Designing a minibinder against a Clostridiaceae HAD family hydrolase

The binder covers a patch of helices and loops on a HAD family hydrolase from Clostridiaceae, where charged and polar side chains lie among hydrophobic ones. All structures and binding outcomes here are computer predictions, not measurements.

Target sequence: MDGTLNQTERYAVEAFHKVFDDMGIHGVTDQQIIDQFGAISKDVLTLFLGKTPTEEQYQFYRNKLCEDELMLQYGAPYPGVPEMLDRLHQAGYTIAVCSNASLHHIEHVSHAIGITEKIDLMQPRIQSNPKSVSLKYLLDQEQPDWACMVGDRIFDLEAAKANHIPFVGCLYGFGPNELSKADIVVEHASEITQAIEQLQQ

The starting binder, 78 residues long: MSRVERLAARITPERKAELKARWERYVEADRRVAEHVQAGGPADTAINRAFFKAYSDAVALLPDDIYIDEEDLEEFLQ

Every swap is in the binder. Each variant is built on, and compared with, the best design so far, called the working design.

1. Problem: Do Asp30 to Tyr and Glu71 to Asp reduce predicted binding? Solution: Yes, sharply. Asp30 hydrogen-bonds to target Gln127, while Glu71 hydrogen-bonds to target Tyr58 and forms a salt bridge with target Arg62. The variant has no reliable pose. A bulky ring may not fit at 30, or the shorter acid may fall short at 71.

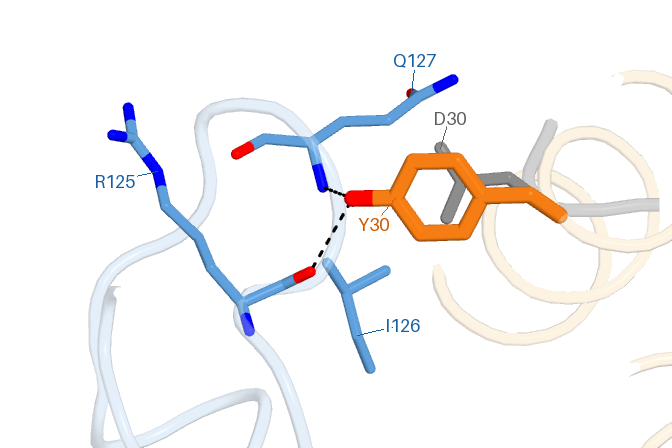
Asp30 to Tyr near target Arg125, Ile126 and Gln127, with the old side chain gray, the new one orange and target residues blue. Throughout, dashed lines are the polar contacts of just the one model drawn; the text follows the consensus of the predictions, so the two can differ.

2. Problem: Is the variant with Ala34 to Lys and Glu70 to Gln predicted to be affinity-enhancing, affinity-reducing or neutral? Solution: Strongly affinity-reducing. Ala34 rests against target Gln127 and Glu70 against target Ser102, and the model cannot place the variant with confidence. Lysine adds length and charge, so crowding is plausible, though neither swap is tested alone.

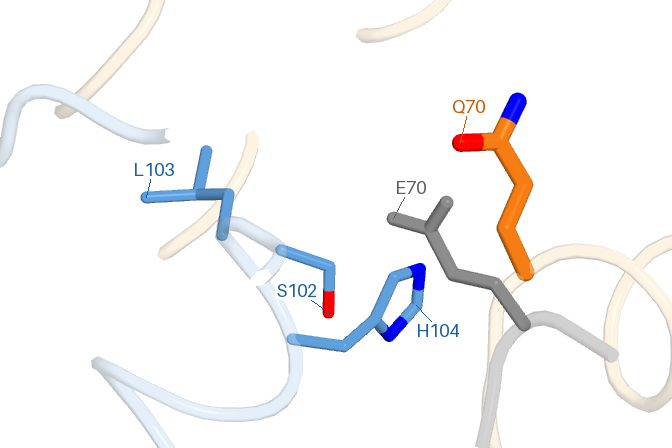
Glu70 to Gln beside target Ser102, Leu103 and His104.

3. Problem: With Asp30 to Glu and Phe51 to Tyr, does the binder lose or gain predicted affinity? Solution: It loses a great deal. No dependable complex emerges. The longer acid could upset the hydrogen bond to target Gln127, or the new hydroxyl could be unwelcome where Phe51 meets target Pro124.

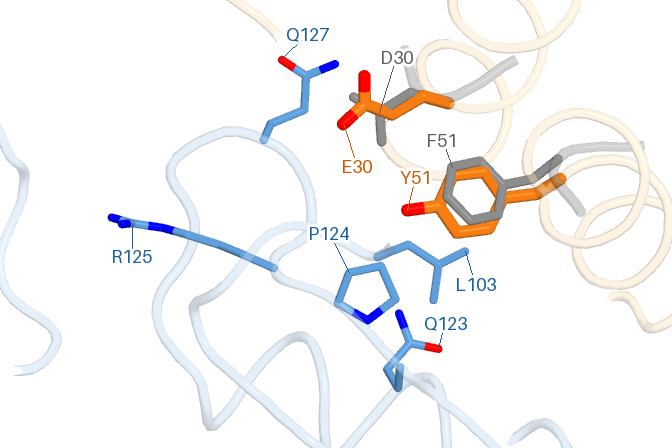
Phe51 to Tyr and Asp30 to Glu, with target Leu103, Pro124 and Gln127.

4. Problem: In the model, do Phe52 to Tyr and Glu70 to Gln tighten or loosen the complex? Solution: They tighten it, and both are carried forward. Tyr52, in helix 3, keeps the ring's contact with target Leu103, adds packing against target Met122 and hydrogen-bonds to that residue's backbone. Gln70 only grazes target Ser102 and His104, while binder Tyr67 gains a hydrogen bond to target His111. The tyrosine hydroxyl is an appealing explanation, but it is not isolated. Gln70's presence here also casts suspicion on Lys34 in variant 2.

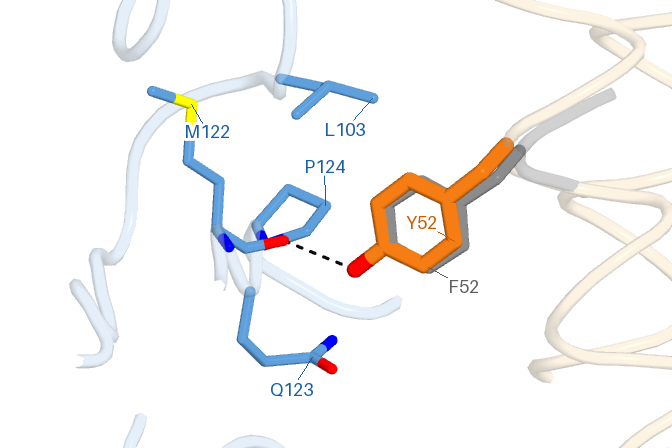
Phe52 to Tyr among target Leu103, Met122, Gln123 and Pro124.

5. Problem: How does Arg3 to Leu rate for predicted binding? Solution: Neutral, most likely, so the working design stays. Arg3, in helix 1, hydrogen-bonds to the backbone of target Arg62 but brings two positive charges together. Leucine packs against target Glu69 instead. Losing the bond and relieving the repulsion may cancel out.

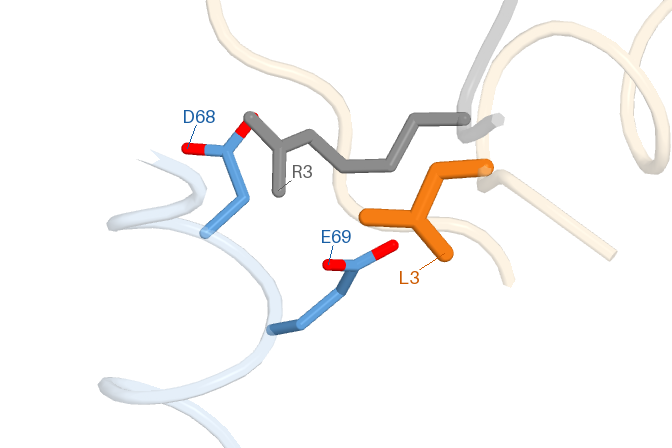
Arg3 to Leu near target Asp68 and Glu69, with the old binder overlaid on the new pose.

6. Problem: Does Glu75 to Asp reduce predicted binding? Solution: No, binding holds, and the working design is unchanged. Glu75, in helix 4, only brushes target Gln59, and the shorter Asp has no lasting contact. Elsewhere, binder Arg3 gains a salt bridge to target Asp68 and binder Tyr67 loses its bond to target His111. Position 75 seems peripheral.

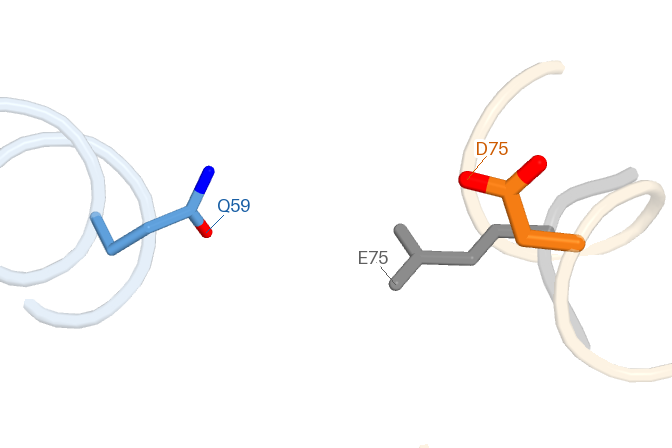
Glu75 to Asp near target Gln59.

7. Problem: How would you classify the predicted effect of Arg3 to Glu, Val33 to Ile and Asn48 to Ala? Solution: Neutral, and none is kept. Glu3 gives up the bond to target Arg62's backbone and skims target Glu69 and Leu72. Ile33 covers target Ile126 and Tyr137 as valine does. Ala48 still touches Tyr137 but loses asparagine's hydrogen bond to it and the packing against target Gln141. That bond appears dispensable, at least in this combination.

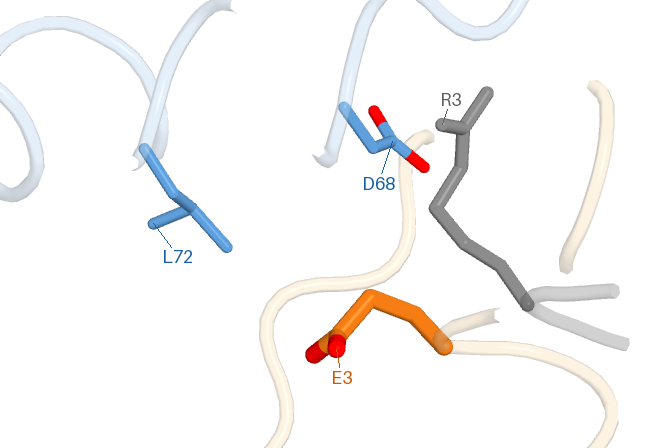
Arg3 to Glu near target Asp68 and Leu72, with the old binder overlaid on the new pose.

8. Problem: Does the variant with Trp23 to Leu, Ile68 to Val and Leu77 to Ala lose or gain predicted affinity? Solution: It gains, and becomes the working design. Positions 23 and 77 have no steady target contact before or after. Ile68, in a loop, hydrogen-bonds through its backbone to target His104, which Val68 only grazes here. Meanwhile binder Tyr55 gains a hydrogen bond to target Glu107, and binder Tyr67 packs against His104, though other contacts go. Smaller side chains may let the binder settle differently, but no single swap can take the credit.

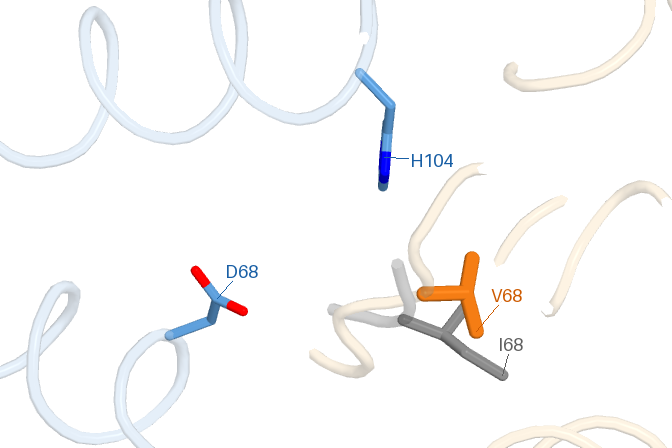
Ile68 to Val near target Asp68 and His104.

9. Problem: Does Ala9 to Glu tighten or loosen the modelled complex? Solution: Neither, and the swap is set aside. Neither side chain at this helix 1 position makes steady contact with the target, so the added charge probably has little to act on.

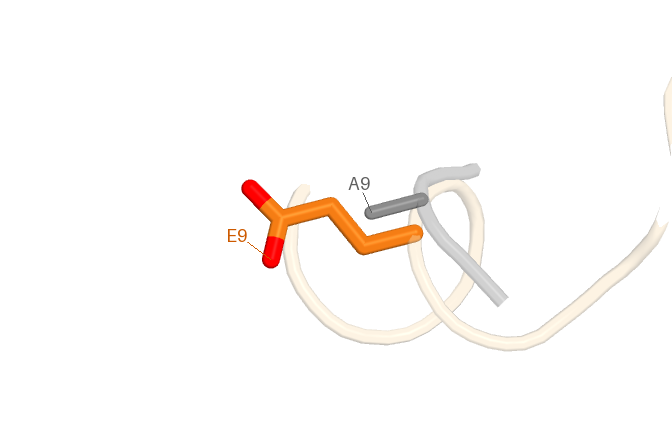
Ala9 to Glu, with no target residue close enough to draw.

10. Problem: How do Arg3 to Ile, Asp44 to Phe and Glu71 to Tyr rate for predicted binding? Solution: Very harmful, most likely. The model finds no convincing placement. Position 3 has tolerated other swaps, and Asp44 only brushes target Gln141. Suspicion falls on Tyr71, which cannot replace glutamate's salt bridge to target Arg62, although the other swaps may contribute.

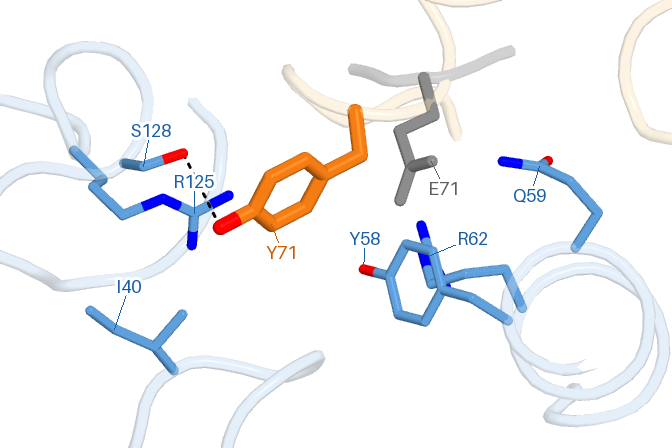
Glu71 to Tyr, with target residues including Tyr58, Gln59 and Arg62.

11. Problem: Do Tyr52 to Lys and Gln70 to Pro reduce predicted binding? Solution: Yes, by a wide margin. Like tyrosine, Lys52 touches target Leu103 and hydrogen-bonds to the backbone of target Met122, while Pro70 loses a faint contact with target Ser102. These contacts hardly explain the drop. A charged, flexible chain may be a poor substitute for a ring, or proline may distort helix 4.

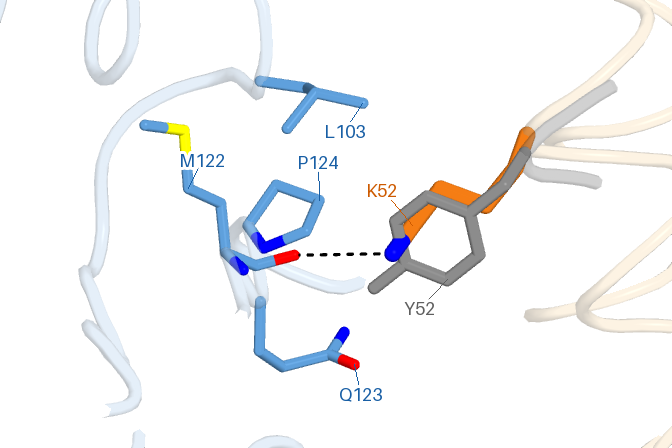
Tyr52 to Lys among target Leu103, Met122, Gln123 and Pro124.

12. Problem: Is Leu62 to Arg predicted to be affinity-enhancing, affinity-reducing or neutral? Solution: Markedly affinity-reducing. The loop's Leu62 only grazes target His104, whereas arginine packs against it and forms a hydrogen bond. The added contacts do not account for the loss. Perhaps leucine supports the binder's own fold, or the charge is costly to bury.

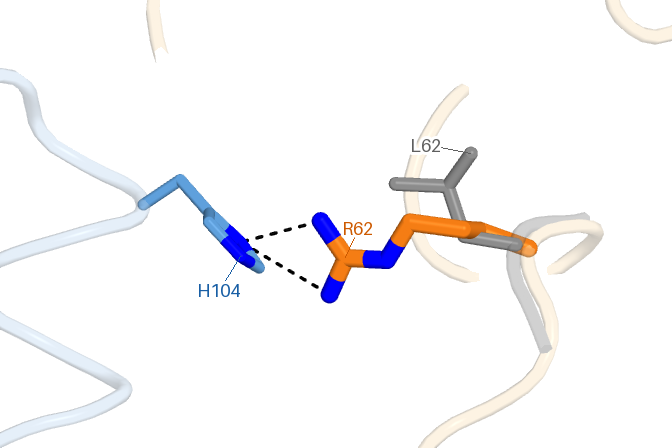
Leu62 to Arg beside target His104.

13. Problem: Does Ala34 to Leu lose or gain predicted affinity? Solution: It loses heavily. Alanine, in helix 2, sits against target Gln127, and leucine alone is enough to leave the pose uncertain. Together with the lysine in variant 2, this suggests there is room only for a small side chain.

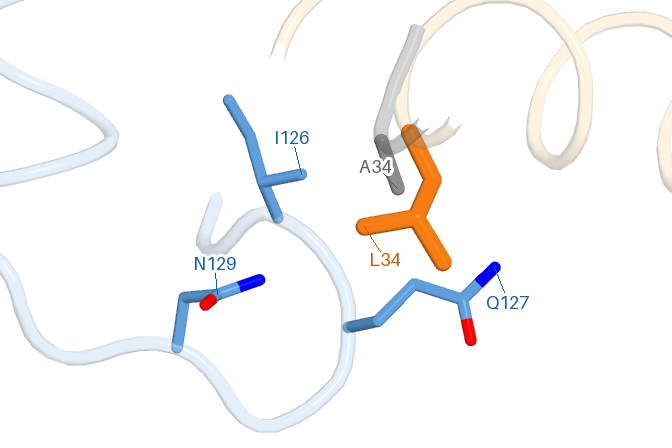
Ala34 to Leu near target Ile126, Gln127 and Asn129.

14. Problem: In the model, does Ile11 to Leu tighten or loosen the complex? Solution: It tightens it, and joins the working design. Neither residue at this loop position steadily touches the target. Elsewhere, binder Tyr52 regains packing against target Met122 and binder Leu73 meets target His104, while hydrogen bonds to target Glu107 and His105 go. The effect is presumably indirect, perhaps through the binder's internal packing.

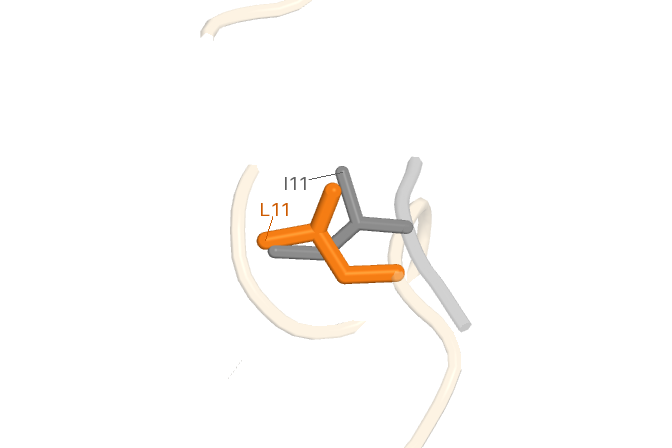
Ile11 to Leu, with no target residue close enough to draw.

15. Problem: How do Val37 to Ile and Asp72 to Glu rate for predicted binding? Solution: Very harmful, most likely. Val37 nestles against target Ile126 and Tyr137, and Asp72 forms a salt bridge with target Arg62. Each swap keeps the chemistry and adds one carbon, yet no trustworthy pose remains. At least one site may be sensitive to size.

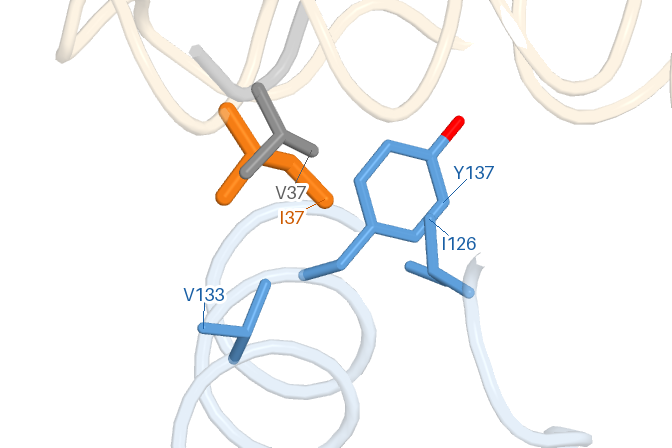
Val37 to Ile near target Ile126, Val133 and Tyr137.

16. Problem: Does Tyr26 to Arg reduce predicted binding? Solution: Yes, severely. Tyr26, in helix 2, has only a glancing contact with target Leu103, too little to explain why the variant cannot be placed confidently. The ring may brace the binder, or a charge may be unwelcome beside that leucine.

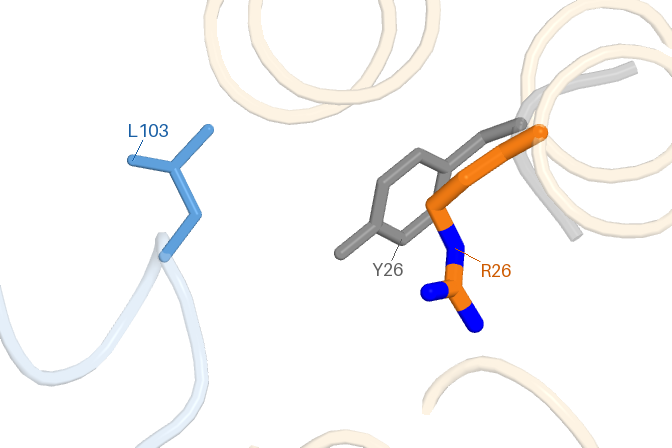
Tyr26 to Arg near target Leu103.

17. Problem: How would you classify the predicted effect of Val33 to Asn and Gln70 to Asn? Solution: Strongly affinity-reducing. Val33 packs against target Ile126 and Tyr137, and Gln70 now rests on target Ser102. The variant has no dependable pose. Since isoleucine is tolerated at 33, a polar amide on this hydrophobic patch is a plausible cause, though the shorter side chain at 70 may also matter.

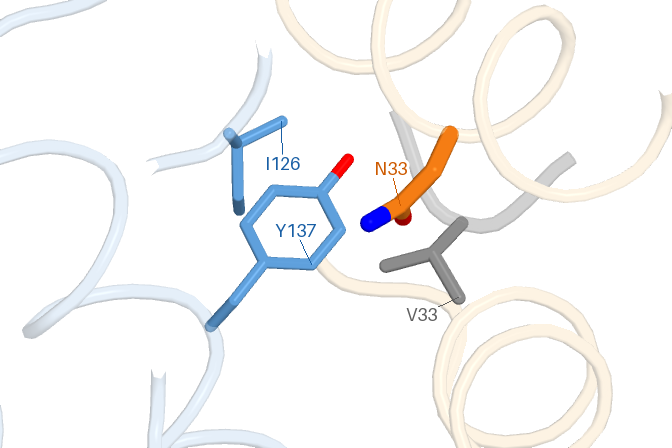
Val33 to Asn near target Ile126 and Tyr137.

The best design overall is variant 14, with a confident modelled interface and far better predicted binding than the start. It carries Ile11 to Leu, Trp23 to Leu, Phe52 to Tyr, Ile68 to Val, Glu70 to Gln and Leu77 to Ala.

Final sequence: MSRVERLAARLTPERKAELKARLERYVEADRRVAEHVQAGGPADTAINRAFYKAYSDAVALLPDDIYVDQEDLEEFAQ

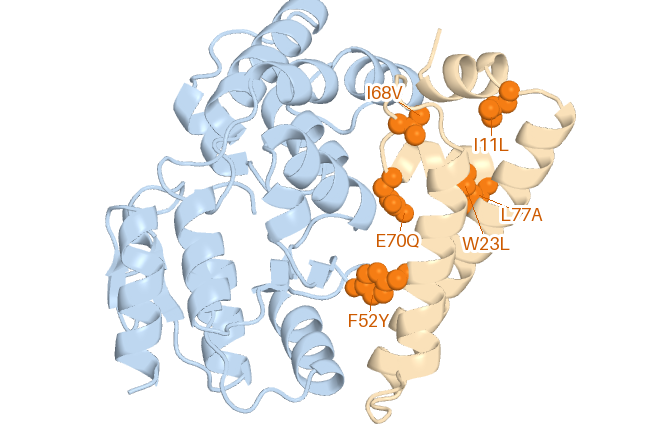
The whole final complex, with the target pale blue, the binder pale orange and side chains that differ from the start as orange spheres.

So what does this target want? The predictions favor compact hydrophobic side chains at binder positions 33 and 37, against target Ile126 and Tyr137, and a small one at 34, against target Gln127. They favor aromatic rings in helix 3: binder Phe51, Tyr52 and Tyr55 surround target Leu103, with Tyr52 hydrogen-bonding to the backbone of target Met122 and Tyr55 to target His104. Binder Asp69, Glu71 and Asp72 supply the negative charge that pairs with target Arg62, while binder Tyr67 packs against target Asp68 and His108. Positions 55, 67 and 69 are never swapped, so their case rests on contacts alone.

Binder positions 3, 9 and 75 look tolerant. The predictions argue against bulk at 34 and arginine at 26 or 62. Less firmly, because the swaps come in groups, they discourage a polar residue at 33 and changes to the acids at 30, 71 and 72.